Engineer: The target is a chemotaxis phosphatase CheX-like domain-containing protein from unclassified Candidatus Margulisiibacteriota, possibly just one domain of it: MEESYLGQFDKIHSLISEAAAGVIDQVLQSTTEPVFDQIDFQSEIMVRIDFRSKFAGKFWFIFDKPFCYEIATGFSGMSREELDDDMLLDTVKEICNMMSSSILLKFDSKGNFKATVPEVFTGDQVLDQVFQLPDTAHYFCFKVGDKVFKIILFLTY

The starting design is a 72-residue minibinder: MSDEDLQEVIKVNRRYPDQPSPVALLIYIAIINGDLEELKELYEDWKGLPEVSEEFKEEMLEALEEIIEENE

Structure prediction before any mutation:
């Protein structure tokens, strides 16, 4: 395996991590680190955002539910007891909007992308989506303290 | 670098949909943002990619050479 190939993959991972880290820092005042090993966690909430400009693609963001509550309480200032399911999912969708926008600015610094309204999946819907993920999608794993999440990217032609 | 430059690279990728490479994303980013020095580095990296066929490798290098020469 070529040494420069491994370095370029790390570069993509770090570029995406840097963009996502800005949003996490804003919400949780916490650092985000890329993780290159497979991480075991429950894929409980998934958000999909499609984008298009000079090229097109799809993002999937995958979280466990405890981390979604941490994000939602950090973003809203509400306690976990005050959050109902709609508020939780709306907040997670907004955070994913912010992450995707930040990542897309790394792809095109002029910001010439359009993105879809986030679509959220829970429960068995997540499993259905995971089954349909393209074999050629790129997986990026991240750690925030003891929590983890994934960003999956597929480029459409 | 131009939209036409990006489209030529996209066309090469479309001919080899069974050989995805994350390096292709970096090439897109370099072209979109006009980063010629990064594109030259990625050109050299592309030569050594083990996951793509020699045919795909050759076609991409030809496309990148043309873009680089036009922008030096």
């Amino acid at each position: 395996m070529e040494e420069s190939y491994l370095g370029q993959f790390d570069k993509i991972h770090s570029l995406i991590s840097e963009a996502a880290a800005g949003v996490i820092d804003q919400v949780l005042q916490s650092t985000t680190e890329p993780v290159f090993d497979q991480i075991d966690f429950q894929s409980e909430i998934m958000v999909r955002i499609d984008f298009r400009s000079k090229f097109a693609g799809k993002f999937w963001f995958i979280f466990d539910k405890p981390f979604c509550y941490e994000i939602a309480t950090g973003f809203s200032g509400m306690s976990r007891e005050e959050l109902d399911d709609d508020m939780l999912l709306d907040t997670v969708k907004e955070i994913c909007n912010m992450m995707s926008s930040s990542i897309l600015l790394k792809f095109d610094s002029k910001g010439n992308f359009k993105a879809t309204v986030p679509e959220v999946f829970t429960g068995d819907q997540v499993l259905d989506q995971v089954f349909q993920l393209p074999d050629t999608a790129h997986y990026f794993c991240f750690k925030v303290g003891d929590k983890v999440f994934k960003i999956i990217l597929f480029l459409t032609y | 670098m131009s939209d036409e430059d990006l489209q030529e690279v996209i066309k090469v990728n479309r001919r080899y949909p069974d050989q995805p490479s994350p390096v292709a994303l970096l090439i897109y980013i370099a072209i979109i943002n006009g980063d010629l020095e990064e594109l030259k580095e990625l050109y050299e990296d592309w030569k050594g990619l083990p996951e793509v066929s020699e045919e795909f490798k050759e076609e991409m290098l030809e496309a990148l050479e043309e873009i680089i020469e036009e922008n030096e």

How does it sit?

Analyst: Every structure and every effect on binding here comes from computation, not experiment. The binder's helix 2 lays P22, L25, L26, Y28, I29 and I32 across a hydrophobic patch that includes target I12, F55, F107 and L155, and its N33 hydrogen-bonds to target F107 and S109. On one flank, D3 in helix 1 forms a salt bridge with target K54. On the other, E38 and D45 in helix 3 meet target K11 and Q8.

Engineer: What happens with N13→M, N33→S and E41→L, in binder helices 1, 2 and 3?

Analyst: The combination is predicted to be damaging. Originally N13 rests against target Y157, N33 supplies hydrogen bonds, and E41 grazes target K11. The variant cannot be placed reliably, so there are no new contacts to show which mutation matters.

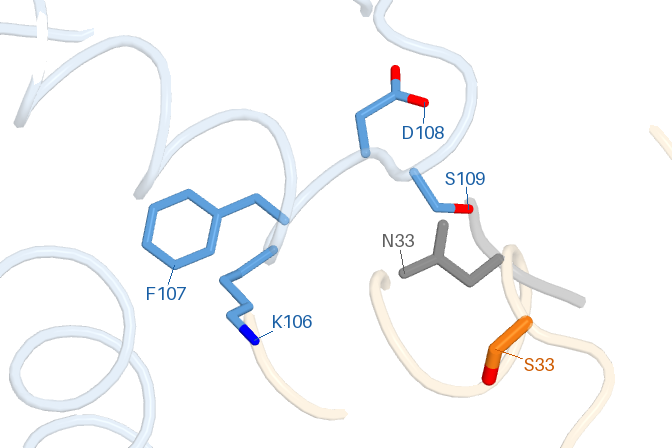
N33→S is shown near target K106, F107, D108 and S109, with the old side chain gray, the new one orange and target residues blue. Here and below, any dashes link polar atoms that lie close in one sampled model; a bond that most other predictions lack is treated as absent in the text.

Engineer: And I29→M with E38→R and, in a loop, E51→N?

Analyst: The modelled interface deteriorates. M29 keeps target F107 and adds L15, but N51 loses the contact with target Y5. R38 hydrogen-bonds to target Q8 while putting a positive charge beside K11, the glutamate's former salt-bridge partner. Repulsion plausibly contributes, though it isn't isolated.

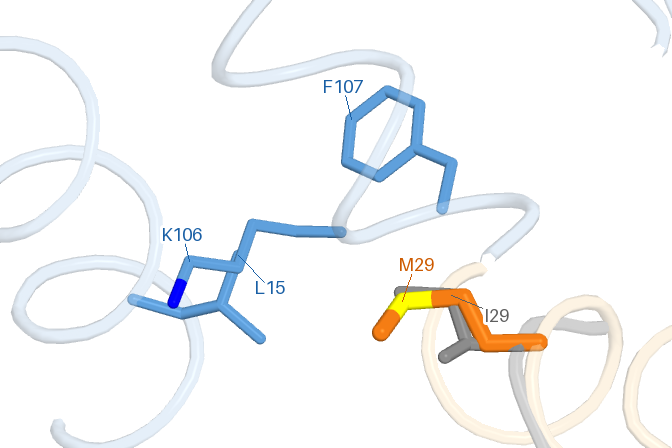
I29→M is shown with target L15, K106 and F107.

Engineer: What about D45→M alone?

Analyst: It is predicted to be tolerated, with no gain, so the start remains the incumbent. Methionine still lies against target Q8 but gives up the hydrogen bond. That bond may be dispensable, or offset by changes such as a new one from binder N13 to target Y157.

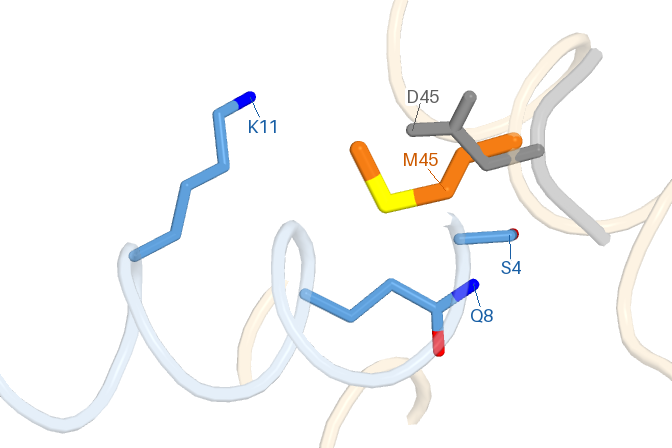
D45→M appears beside target S4, Q8 and K11.

Engineer: How does I32→L fare in helix 2?

Analyst: Predicted binding is about the same. Leucine keeps target F55 and D108 and also reaches F113, while binder N33 loses its bond to the target F107 backbone. The two changes may cancel.

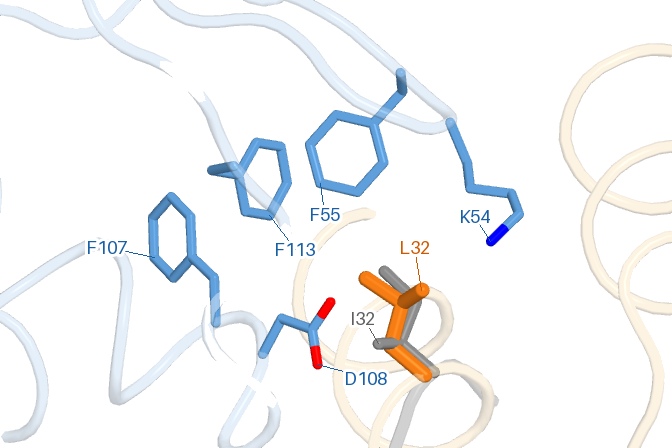
I32→L is drawn among target F55, D108 and F113.

Engineer: Suppose we pair L42→I in helix 3 with L49→F in the following loop.

Analyst: The modelled interface holds level. Either side chain at 42 only brushes target Q8. F49 settles against target Y5, which leucine hardly reaches, but the added aromatic contact brings no evident benefit.

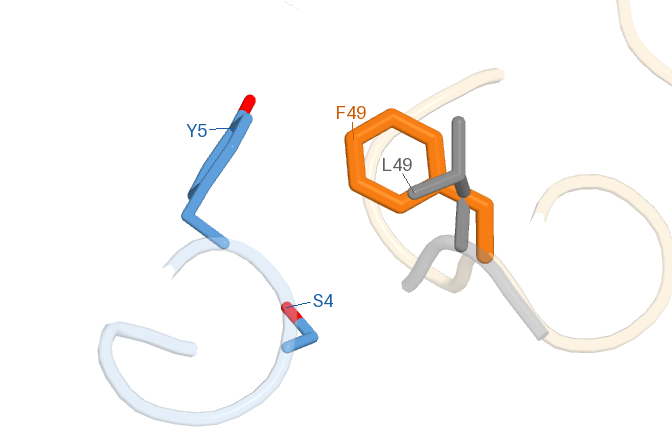
L49→F is shown with target S4 and Y5.

Engineer: What about N13→K with the loop mutations P17→F and E51→M?

Analyst: They are predicted to be tolerated, and the incumbent stays. K13 leaves target Y157 for salt bridges with E2 and E3, F17 picks up target E2, and M51 shifts from target Y5 to E3. Losses elsewhere, including binder D3's packing against target K54, may offset these new contacts.

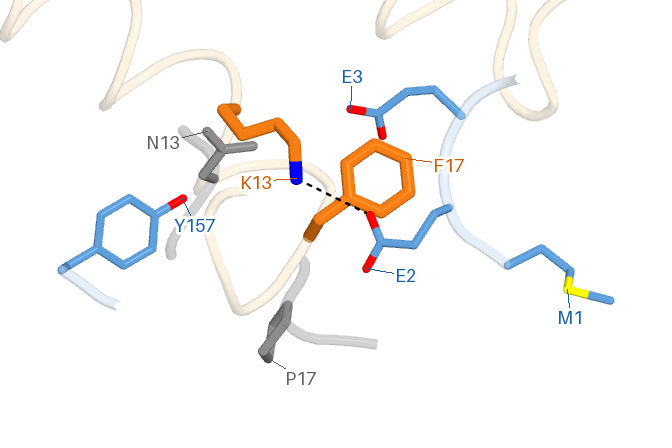
N13→K and P17→F appear with target M1, E2, E3 and Y157.

Engineer: And L25→M plus I29→L, both in helix 2?

Analyst: That pair is predicted to diminish binding sharply. In the incumbent, L25 nestles among target I12, F55, F107 and L155, and I29 also meets F107. The variant has no dependable bound arrangement. Both replacements are hydrophobic, so side-chain shape probably matters at one or both positions.

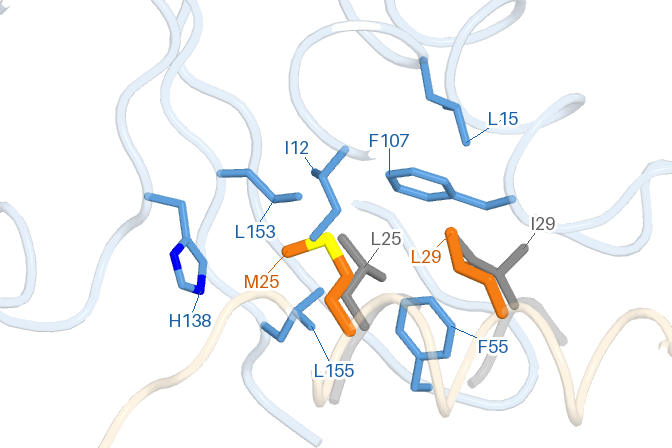
L25→M and I29→L are drawn with target I12, F55, F107 and L155.

Engineer: What do R14→N in helix 1 and S21→A and N33→W in helix 2 do?

Analyst: Together they leave predicted binding essentially unchanged. N14 largely withdraws from target Y157, while A21 gains target L155. W33 bonds to the backbone of target K106 and F107 and leans on S109 instead of bonding to it. This looks like an even exchange, and nothing is kept.

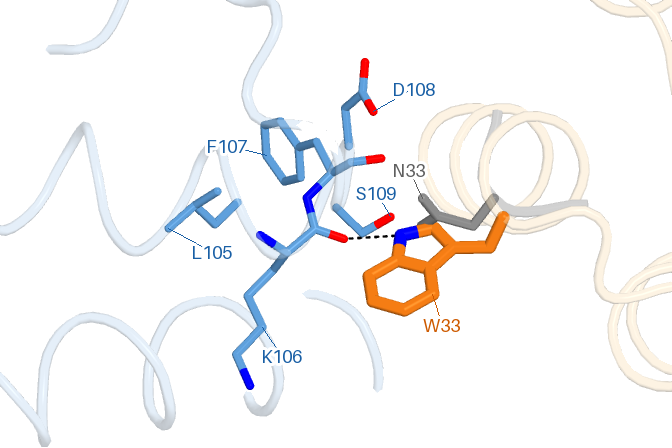
N33→W is shown beside target residues L105 through S109.

Engineer: How about P22→I in helix 2, G48→K in helix 3 and P50→E in the loop after it?

Analyst: This variant is predicted to be advantageous and becomes the incumbent, with all three mutations. I22 keeps target F9 and I12 and trades Y5 for H138. Positions 48 and 50 have no persistent target contact before or after. A branched hydrophobic side chain may suit position 22, but replacing glycine and prolines could also alter the backbone, so the credit stays shared.

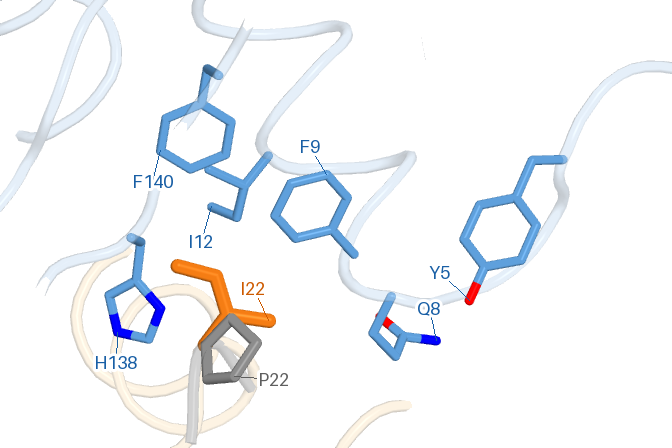
P22→I appears among target Y5, F9, I12 and H138.

Engineer: On that incumbent, what does N33→S do alone?

Analyst: It is predicted to be tolerated but isn't adopted. The shorter serine loses the hydrogen bonds to target F107 and S109, which suggests they contribute little overall. It also hints that N33→S alone doesn't explain the first variant's decline, although the background differs.

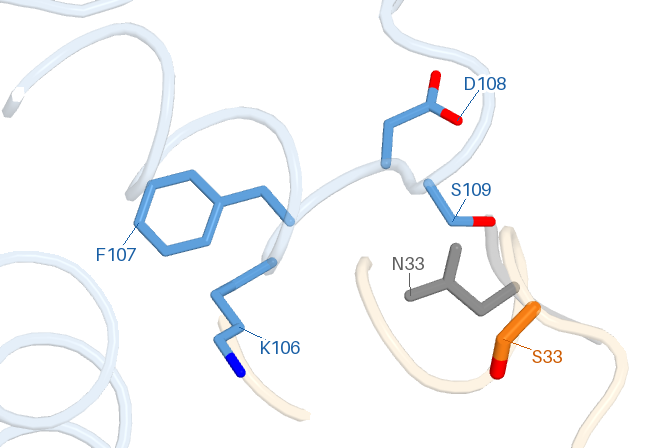
N33→S is drawn with target K106, F107, D108 and S109.

Engineer: What about N13→L, I22→P and E50→D?

Analyst: The modelled interface deteriorates severely. L13 makes fuller contact with target Y157, P22 swaps target F9 for Y5, and D50 stays clear of the target. Binder N33 also loses its bond to target F107. This fits a preference for isoleucine at 22, but such modest contact changes don't explain the size of the drop.

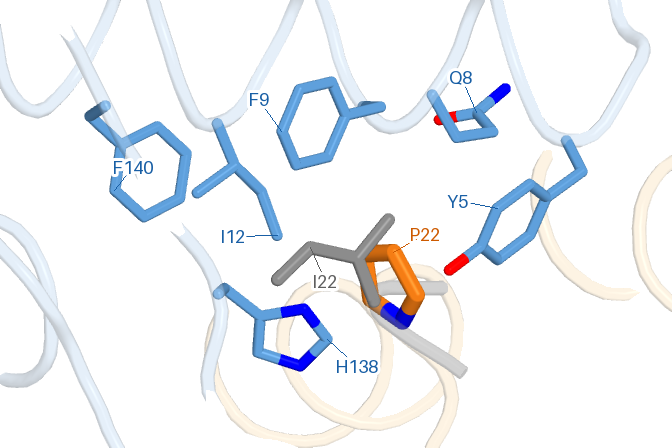
I22→P is shown with target Y5, F9, I12 and H138.

Engineer: And S21→Q, at the start of helix 2?

Analyst: It is predicted to boost binding and is carried forward. Serine only grazes target H138, and glutamine only grazes L155. Around it, binder I22 and Y28 both gain target L155, while giving up target I12 and Y157 respectively. The benefit may be indirect, through a reseating of the helix.

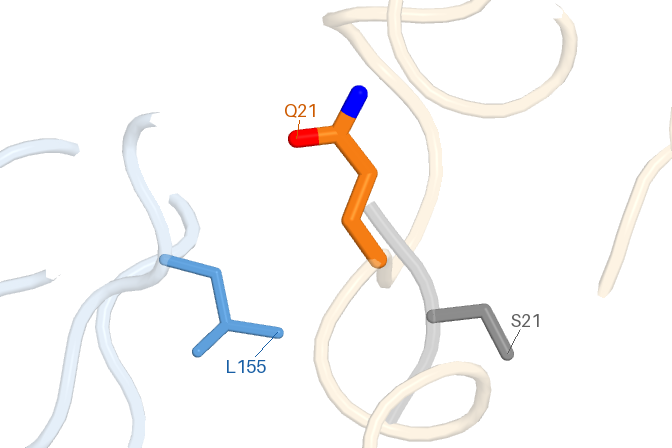
S21→Q appears next to target L155.

Engineer: What does D3→Y do in helix 1?

Analyst: It is predicted to be highly damaging. Tyrosine still lies against target K54 but, being uncharged, cannot keep the salt bridge. With no other mutation present, the likely lesson is that this lysine favors an acidic partner, though the ring's bulk could also count.

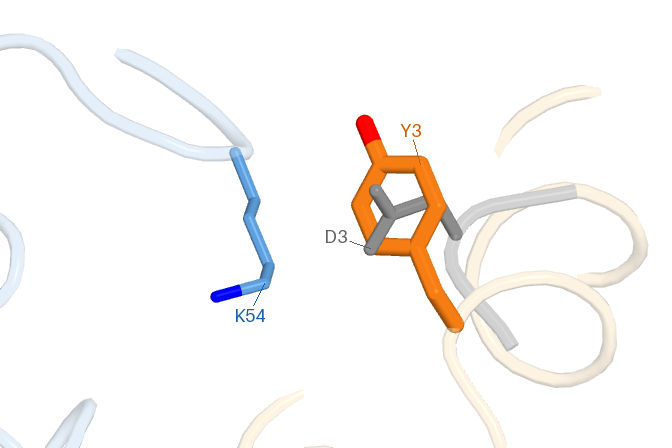
D3→Y is shown with target K54.

Engineer: How about I29→M together with E50→F?

Analyst: Predicted binding falls steeply. Beforehand I29 touches target F107 and E50 has no lasting contact; afterwards no trustworthy placement emerges to explain the loss. Each variant replacing I29 has fared worse, but always with other mutations present.

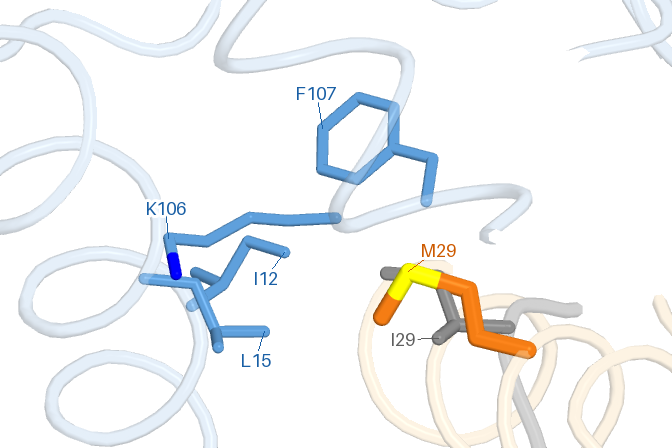
I29→M is drawn with target I12, L15, K106 and F107.

Engineer: And the loop mutations P17→M, L49→R and E50→D?

Analyst: These are predicted to diminish binding. R49 exchanges leucine's packing against target Y5 for a hydrogen bond to Q8, while M17 and D50 only skim the target. Binder I22 also moves from target L155 to F140. The disturbed hydrophobic contacts may outweigh the new bond.

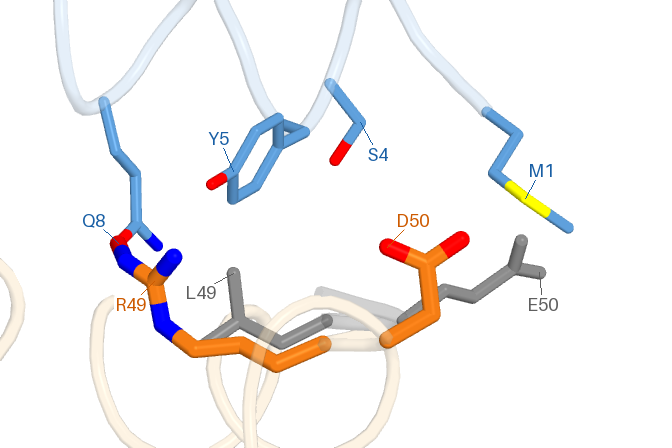
L49→R and E50→D appear with target M1, S4, Y5 and Q8.

Engineer: What happens with D3→E and P17→Y?

Analyst: The pair is predicted to be tolerated, leaving the incumbent in place. Position 17 remains at the fringe of target T136. E3 rests against target K54 without aspartate's salt bridge. Since tyrosine also loses that bridge and fares far worse, negative charge or modest bulk may matter more than the bridge itself.

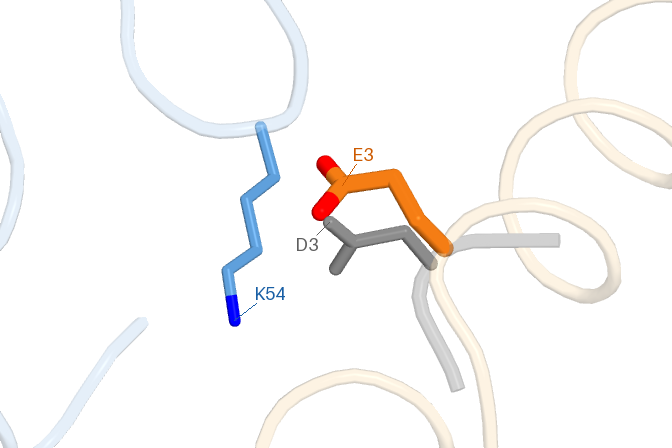
D3→E is shown beside target K54.

Engineer: And D18→E, in the loop before helix 2?

Analyst: The modelled interface neither improves nor deteriorates, so aspartate stays. Both acids scarcely reach target T136, and an extra methylene at this edge seems to matter little.

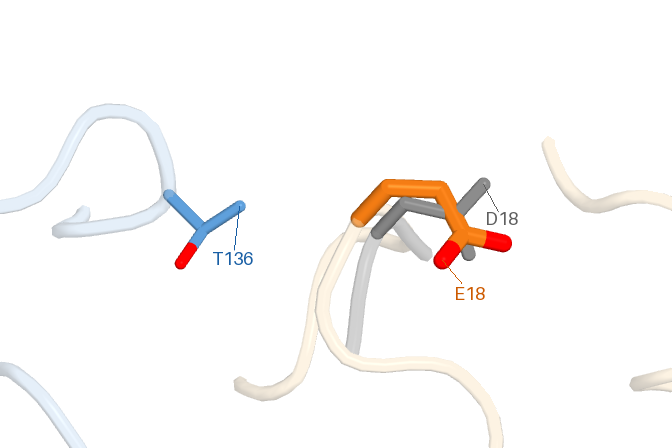
D18→E is drawn near target T136.

Engineer: What about Y28→W in helix 2 with E70→R in helix 4?

Analyst: The modelled interface improves, and both are kept. W28 retains target F55 and L155 and extends to Y157, which also gains packing from binder N13 and a hydrogen bond from binder Q21. Position 70 makes no stable target contact either way. The broader ring is the likelier cause, though the pair isn't separated.

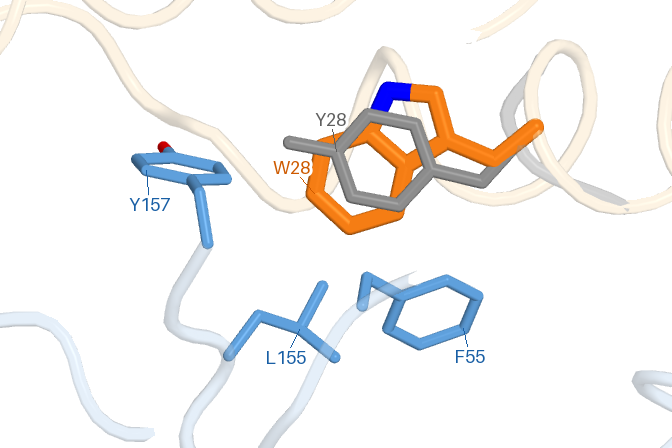
Y28→W appears with target F55, L155 and Y157.

Engineer: Which design comes out best overall?

Analyst: That one, which is predicted to bind far better than the start, with a confidently modelled interface. It carries S21→Q, P22→I, Y28→W, G48→K, P50→E and E70→R: MSDEDLQEVIKVNRRYPDQPQIVALLIWIAIINGDLEELKELYEDWKKLEEVSEEFKEEMLEALEEIIERNE

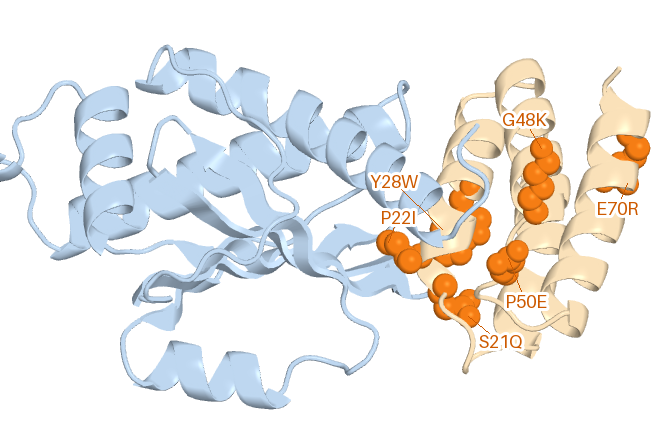
The whole final complex shows the target in pale blue and the binder in pale orange, with side chains that differ from the start as orange spheres.

Engineer: So what does this target want from a binder?

Analyst: The predictions favor a closely fitted hydrophobic face on helix 2: isoleucine at 22 against target I12, H138 and L155, leucines at 25 and 26 around target I12, and isoleucine at 29 on target F107. They also favor a broad aromatic at 28 spanning target F55, L155 and Y157, and glutamine at 21, which ends up bonded to that Y157. Position 32 accepts isoleucine or leucine, and N33's hydrogen bonds appear optional.

At the rim, they favor an acidic side chain at 3, facing target K54. The final model also pairs binder D45 with target K11 and binder K48 with target E3, though neither pairing is tested alone. The clearest thing to avoid is tyrosine at 3. On evidence from combined mutations only, the predictions also discourage reshaping L25 or I29, restoring proline at 22, putting arginine at 49, and placing a positive charge beside target K11.